# A minibinder for a bacterial TPP-binding domain protein

The target was a bacterial thiamine pyrophosphate enzyme TPP-binding domain-containing protein.

Target sequence: MKRYDCLKAIAPRFGEELVVTNIGAVRHEWQALRPHPGNYHLQNLGLTSSMALGLALALPHRKVVAFDGDGSLLLNLGSLATIANQHPANLIHIVFDNECYESSRGAPTATAGRADLAAIARGAGFANVMTAKTLGEFEGGFLRALKSNDLHFILAKVEAGAGEVPAAALDSQENKYLFVRYIEKSENLKILTATPSRASSPR

Starting binder: GKRYLFIAEDGTAVMVVEVDIDSDDPDDDDAELDVSVLLFNVATGKVARPKFHADNKAKAKARLRALFKKKFPQIDTDLDVDL

In silico complex, binder last:
């Protein structure tokens, strides 16, 4: 199955859910399918799982969905133990495993070999773990997780490659601003900022 | 109570503040307040949930800035707090 088809199948089910996307083509694919201020597109490899946990802990009554990659999660496997221990009932952690690094000329990841991220998630303490190899399995598993009030891990085994979609026209600062404003309005809270103590400007 | 959220630009830190002010006037800077904080340092995986009482808003703000500095040493900025 293709990642783009998985995303297309579930996109109509999203309303106010917050979404964190991994760096790479997945952010362009998702932005094309769901242009929404509730999307946060990360620029840093390895932080998808941890950022999704942070949002889920911060907003415990708001569903958070993470679109992670195998390469990104392999850089931060310790996050799975932290997530399982904190047990956010509002997090659906989806890993699109295409067995390669998109940013490294398609070099194979450890999941092309012996590594099994679903088995690792179970060993880290996740109770609701599945592997989806077909579009039907993926869509069914997602819909069950969406109706659930519990932590879920979904490993989606997908083909290498990206859907042919326009690059998202949204730069990272504009994305963060829209995401922050959406949270402020929808959660009735205020976003805090942090500034240099001497008001010095970066270049 | 009134809620505040900090998210670091690179996603490495999350801080939630919930304030219960002991006054019918939310602009009463001298009112006592109870503060609940969640701090998640993404870089270290550490989660903390401190709670404290403050005699006024100025003391609450000072304590929140101190918690931010202590729990997020990777962030070279000061938290802007307007309760």
């Amino acid at each position: 199955m293709k990642r783009y088809d998985c995303l297309k199948a579930i996109a109509p089910r999203f309303g106010e859910e917050l979404v964190v996307t991994n760096i790479g083509a997945v952010r362009h694919e998702w932005q094309a399918l769901r242009p929404h201020p509730g999307n946060y597109h990360l620029q840093n490899l390895g932080l998808t799982s941890s950022m999704a946990l942070g949002l889920a802990l911060a907003l415990p009554h708001r569903k958070v969905v993470a679109f992670d990659g195998d390469g990104s999660l392999l850089l931060n496997l310790g996050s799975l133990a932290t997530i399982a221990n904190q047990h956010p009932a509002n997090l659906i952690h989806i890993v699109f495993d295409n067995e390669c690094y998109e940013s490294s000329r398609g070099a194979p990841t450890a999941t092309a070999g012996r590594a099994d991220l679903a088995a690792i998630a179970r060993g880290a303490g996740f109770a609701n773990v599945m592997t989806a190899k077909t579009l039907g399995e993926f869509e069914g598993g997602f819909l069950r997780a969406l109706k659930s009030n519990d932590l879920h891990f979904i490993l989606a085994k997908v083909e290498a490659g990206a859907g042919e979609v326009p690059a998202a026209a949204l730069d990272s600062q504009e994305n963060k601003y829209l995401f922050v404003r959406y949270i402020e309005k929808s959660e009735n809270l205020k976003i805090l900022t942090a500034t240099p103590s001497r008001a010095s400007s970066p270049r | 109570g009134k809620r505040y959220l900090f998210i670091a630009e690179d996603g490495t830190a999350v801080m939630v503040v919930e304030v219960d002010i002991d006054s019918d006037d939310p602009d009463d800077d001298d009112a006592e307040l109870d503060v609940s904080v969640l701090l998640f340092n993404v870089a270290t995986g550490k989660v903390a949930r401190p709670k404290f009482h403050a005699d006024n808003k100025a003391k609450a703000k000072a304590r929140l800035r101190a918690l931010f500095k202590k729990k997020f040493p990777q962030i070279d900025t000061d938290l802007d707090v307007d309760l």

All structures and outcomes described here were predicted by computation, and none was measured in the laboratory.

## The first strand and the interface loops

Round 1 applied Ile7Lys/Leu38Met to the starting binder, the initial baseline. Ile7, on the binder's first strand, lay against target Met51 and Leu55, while Leu38, on its third, grazed target Leu57. The modelled interface deteriorated sharply. Met38 rested on target Leu57, and Lys7 formed backbone hydrogen bonds with target Leu192 and Ala194 but gave up the helix contacts. That hydrophobic patch probably suited a charged side chain poorly.

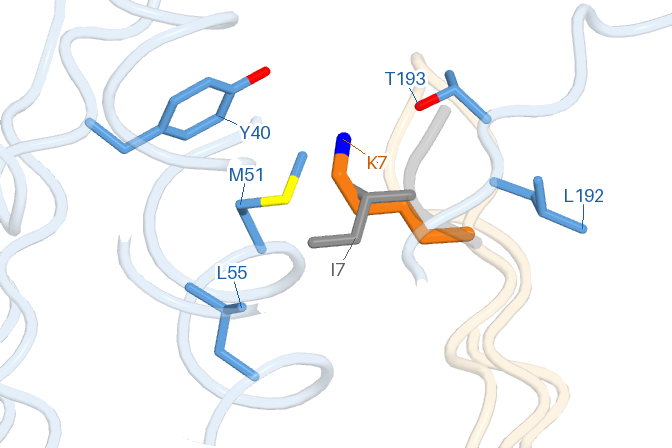
Ile7Lys, with the old side chain gray, the new one orange, and target residues including Met51, Leu55 and Leu192 blue. Throughout, dashed lines are the polar contacts of just the one model drawn; the text counts only contacts that most of the models share.

Round 2 made Thr77Ile/Asp78Leu in the binder's C-terminal loop. Thr77 had touched target Ala194, Thr195 and Pro196; Asp78 had met target Ser197 and bonded to the Thr195 backbone. The pair was computed to be unfavorable. Ile77 reached only target Ala194, Leu78 only target Thr195, and binder Asp80 lost its hold on that threonine, suggesting that the greasier loop sat less snugly.

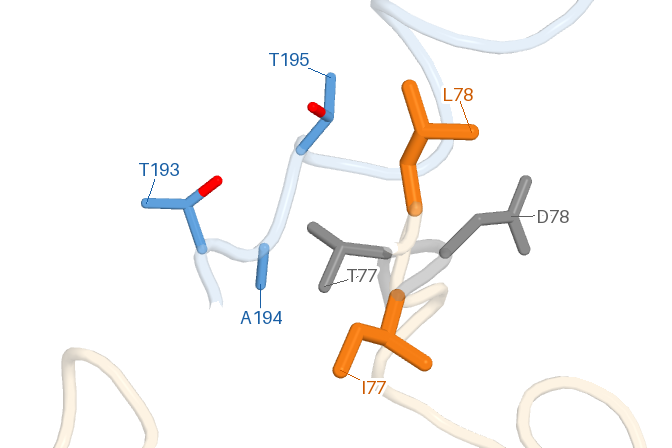
Thr77Ile/Asp78Leu beside target Thr193, Ala194 and Thr195, with the old binder laid onto the new pose.

In round 3, Glu9Gln/Asp10Ser neutralized two loop residues, the first brushing target Tyr40 and Lys176, the second target Leu47. The prediction was strongly unfavorable. Both replacements remained marginal contacts, so local packing offered little explanation. Elsewhere, binder Arg3 lost its salt bridge to target Glu187.

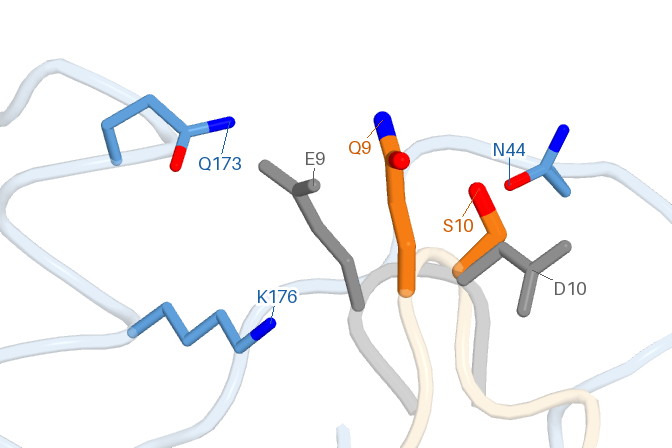
Glu9Gln/Asp10Ser with target Asn44, Gln173 and Lys176.

Round 4 tried Asp78Ala/Asp80Tyr. Asp78 had lain along target Thr195 and Ser197, and Asp80 had hydrogen-bonded to target Thr193 and Thr195. The modelled interface deteriorated greatly, and the binder could not be placed reliably. The aspartates may have helped align the loop, though their roles were not separated.

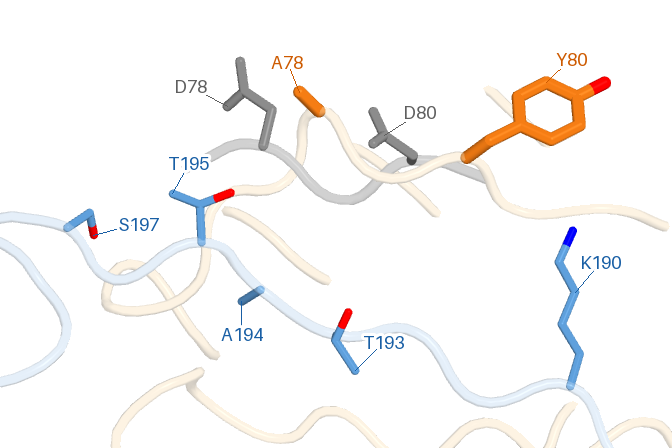
Asp78Ala/Asp80Tyr near target Thr193, Thr195 and Ser197.

Round 5 introduced Phe6Ala/Phe68Ile. Phe6, on the first strand, had covered target Leu192, Thr193 and Ala194, the last of which Phe68 just reached from the binder's helix. These changes were computed to be highly unfavorable. Ala6 kept only target Leu192, Ile68 made no lasting contact, and the binder shifted, losing its Thr77 packing. The rings probably supported this stretch of target.

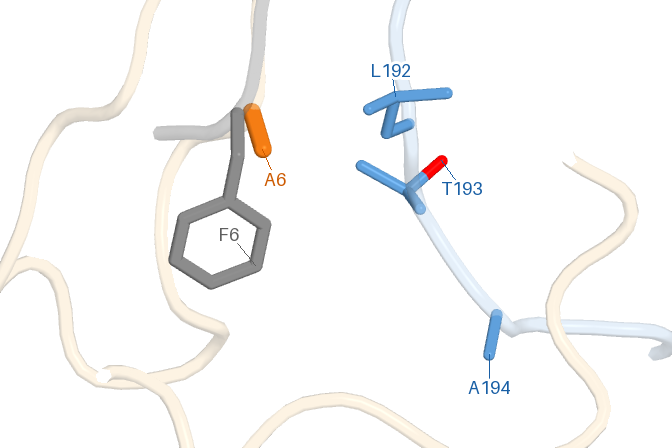
Phe6Ala opposite target Leu192, Thr193 and Ala194.

## The strand's N-terminal end and the sheet face

Round 6 tested Lys2Ala/Arg3Asp. Lys2 had no stable partner, but Arg3 engaged target Glu187 through a salt bridge and a hydrogen bond, leaned on target Leu189 and paired with the backbone of target Lys190. A large deterioration of the modelled interface followed, with no dependable placement of the binder. Repulsion between Asp3 and the target glutamate was a plausible cause.

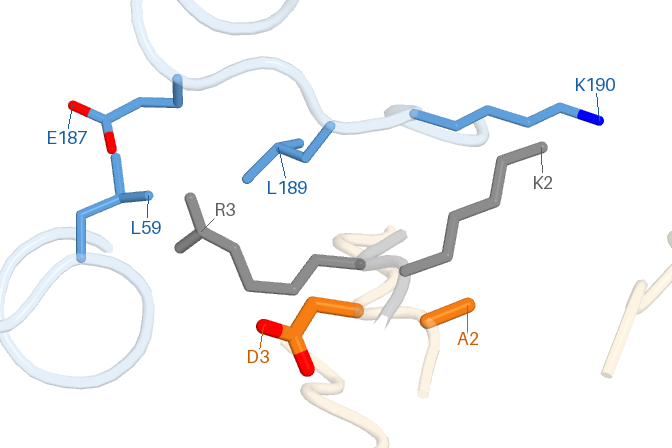
Lys2Ala/Arg3Asp with target Glu187, Leu189 and Lys190.

In round 7, Arg3Tyr/Thr77Val replaced both the partner of target Glu187 and the threonine lying along target Ala194 to Pro196. The computed effect was very unfavorable. Tyr3 retained only target Leu189, Val77 skimmed target Leu192 and Thr193, and the binder moved, breaking the backbone bond between its Leu5 and target Lys190. Strand pairing had apparently loosened.

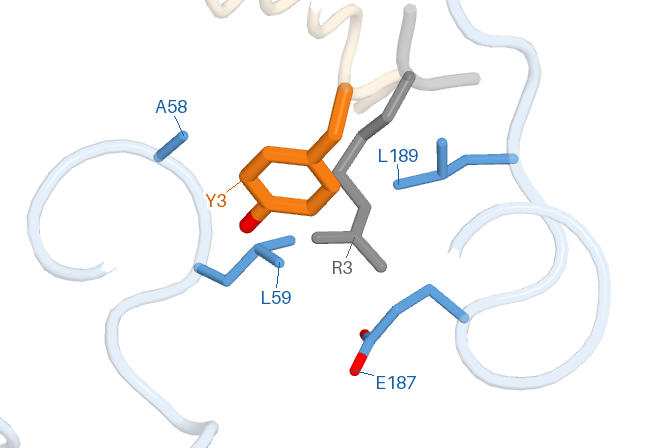
Arg3Tyr among target Ala58, Leu59, Glu187 and Leu189.

Round 8 combined Arg3Met/Leu38Ile, altering the bridge to target Glu187 and the faint contact with target Leu57. The modelled interface deteriorated. Met3 preserved only the backbone bond to target Lys190, and Ile38 had no persistent contact. Every replacement of Arg3 had removed its positive charge, a likely shared liability.

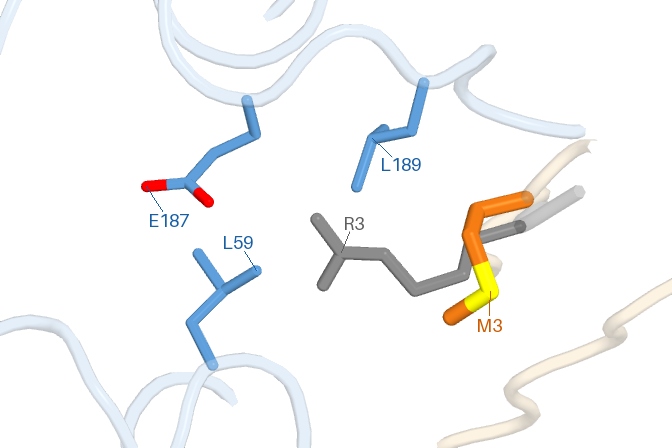
Arg3Met beside target Leu59, Glu187 and Leu189.

Round 9 paired Leu38Met/Thr77Asp, at positions that had scarcely reached target Leu57 and had lain along target Ala194 to Pro196, respectively. The combination was computed to be favorable and became the baseline. Met38 packed against target Leu57 and Ala58, Asp77 kept the threonine's contacts, and binder Val81 gained target Leu192. Methionine's longer reach probably helped, which also pointed to Lys7 as the problem in round 1.

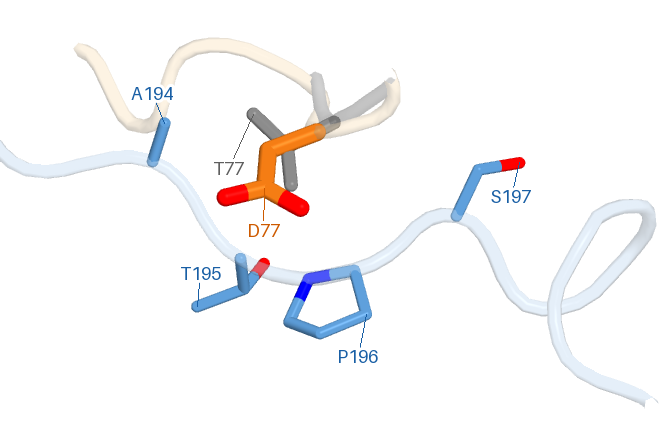
Thr77Asp alongside target Ala194, Thr195, Pro196 and Ser197.

## Around target Lys176 and Leu192

Round 10 made the loop changes Ala8Leu/Leu79Asp. Ala8 had lightly touched target Tyr40 and Lys176, and Leu79 had rested on target Leu192. The modelled interface deteriorated markedly. Leu8 made a backbone hydrogen bond to target Lys176 and Asp79 still met target Leu192, but the pose shifted and binder Arg3 lost its salt bridge. Either added bulk or a charge against leucine could have been responsible.

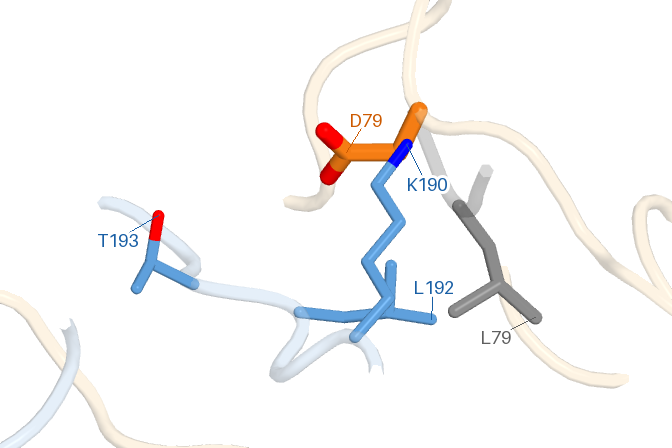
Leu79Asp near target Lys190, Leu192 and Thr193, with the old binder superimposed on the new pose.

In round 11, Tyr4Ile/Asp78Ile replaced a first-strand ring lying on target Lys190 and Leu192 and the aspartate beside target Thr195 and Ser197. The changes were computed to be severely unfavorable, leaving no trustworthy pose. Lost aromatic packing, another nonpolar residue at binder position 78, or both may have been the cause.

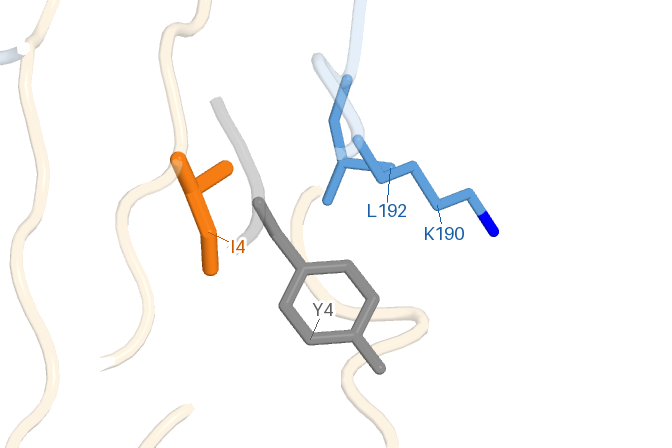
Tyr4Ile with target Lys190 and Leu192.

Round 12 examined Asp77Asn/Asp80Tyr. Asp77 had contacted target Ala194 to Pro196, while Asp80 had hydrogen-bonded to target Thr193 and Thr195. The predicted result was unfavorable. Asn77 kept the same partners, whereas Tyr80 held only its backbone bond to target Thr193. A bulky ring seemed a poor substitute for a small hydrogen-bond acceptor beside these threonines.

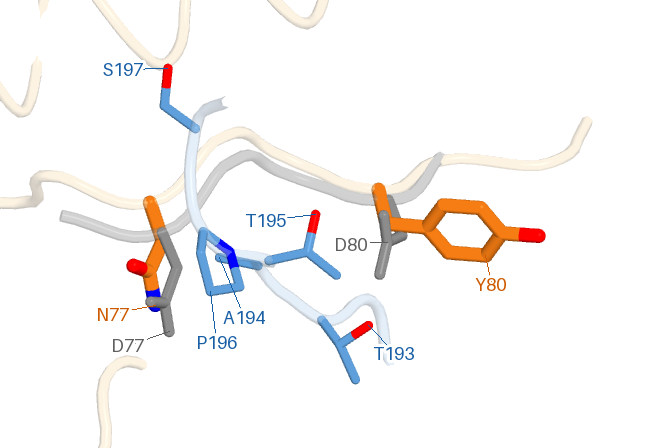
Asp77Asn/Asp80Tyr along target Thr193 to Ser197.

Round 13 brought Glu9Asp/Ala43Leu into two binder loops. Glu9 had rested against target Lys176, and Ala43 had lacked a consistent contact. The modelled interface improved, and both changes entered the baseline. Asp9 formed a salt bridge with target Lys176, and Leu43 joined binder Val42 in reaching target Leu47. Binder Ile7 exchanged target Met51 for Phe179 and Val180. Better charge pairing and wider hydrophobic coverage may both have contributed.

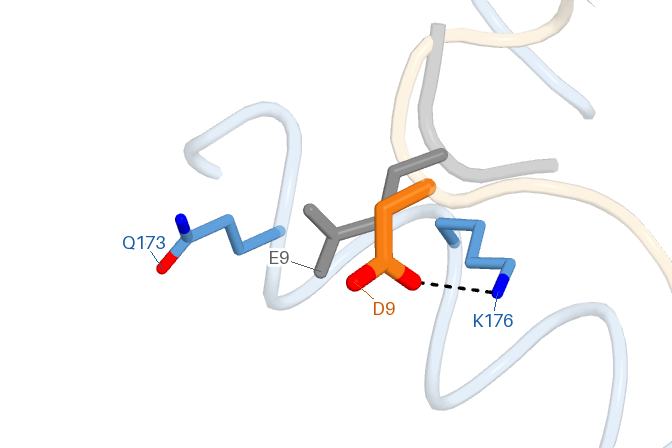
Glu9Asp beside target Gln173 and Lys176.

## The C-terminal loop and the sheet's aromatic residues

Round 14 tried Phe6Tyr/Asp77Thr, where Phe6 had covered target Leu192 to Ala194 and Asp77 target Ala194 to Pro196. The modelled interface was essentially unchanged, so the baseline stayed. Both replacements kept those contacts. The apparent tolerance of threonine hinted that Met38 had mattered more in round 9, without proving it.

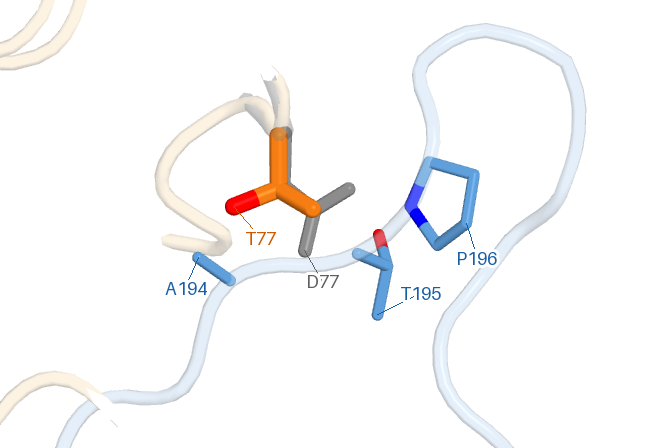
Asp77Thr against target Ala194, Thr195 and Pro196.

In round 15, Asp77Ile/Leu79His altered the same aspartate and the leucine resting on target Leu192. This was computed to be strongly unfavorable. Ile77 touched only target Ala194, as in round 2, and His79 met target Thr193, which lost its contact with binder Phe6 and its backbone bond to binder Asp80. The loop had probably slipped out of alignment.

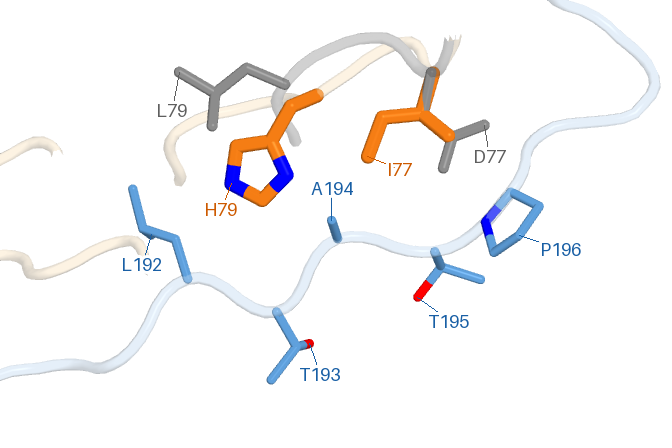
Asp77Ile/Leu79His with target Leu192 to Pro196.

Round 16 made Asp78Glu/Val81Ile. Asp78 had adjoined target Thr195 and Ser197, and Val81 target Leu192. The computed effect was about neutral, and neither change was kept. Both positions retained their contacts, presumably because one stayed acidic and the other hydrophobic.

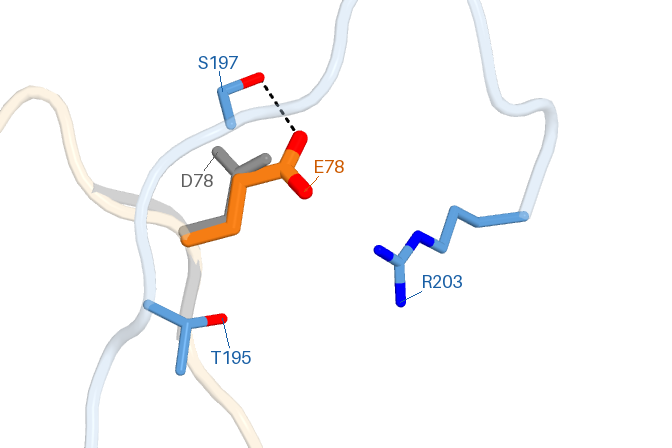
Asp78Glu near target Thr195, Ser197 and Arg203.

Round 17 introduced Phe6Val/Phe40Arg. Phe6 had spanned target Leu192 to Ala194, while Phe40, on the third strand, had covered Ser50, Leu53 and Gly54 of a target helix. The modelled interface deteriorated steeply, and no reliable pose emerged. Shrinking one ring position and charging the other plausibly disrupted both patches.

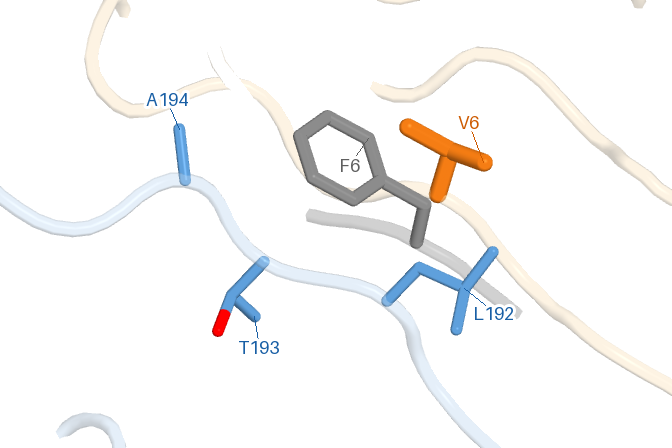
Phe6Val facing target Leu192, Thr193 and Ala194.

## The whole interface

The best design was the baseline from round 13, carrying Glu9Asp/Leu38Met/Ala43Leu/Thr77Asp. It was computed to be far more favorable than the start, and its interface was predicted with confidence.

Final binder: GKRYLFIADDGTAVMVVEVDIDSDDPDDDDAELDVSVMLFNVLTGKVARPKFHADNKAKAKARLRALFKKKFPQIDDDLDVDL

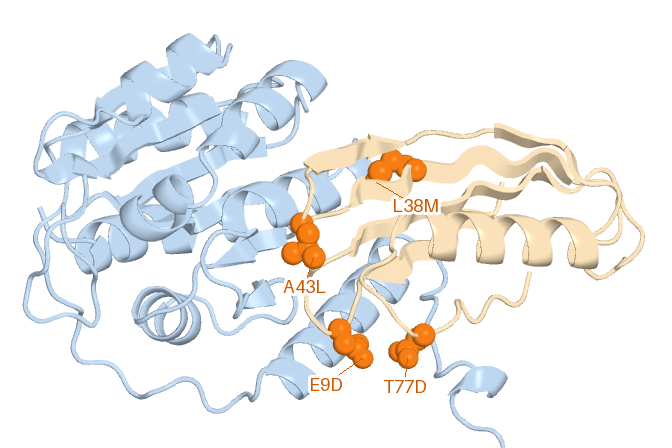
The final complex, with the target pale blue, the binder pale orange and side chains that differ from the start as orange spheres.

Because changes came in pairs, preferences at single positions remained inferences. The predictions favored a binder strand paired with the backbone of target Lys190 and Leu192, bearing arginine at position 3 for target Glu187, aromatic rings at 4 and 6, and hydrophobic residues at 5 and 7. They also favored nonpolar cover for the target helix from Leu47 to Ala58, supplied by binder Met38, Phe40, Val42 and Leu43, and an aspartate at binder position 9 facing target Lys176.

In the binder's C-terminal loop, the preferred pattern was aspartate or threonine at 77, an acid at 78, leucine at 79, aspartate at 80, and valine or isoleucine at 81. The predictions argued against removing the charge at 3, shrinking the rings, placing charges at 7, 40 or 79, and making the loop's polar positions hydrophobic.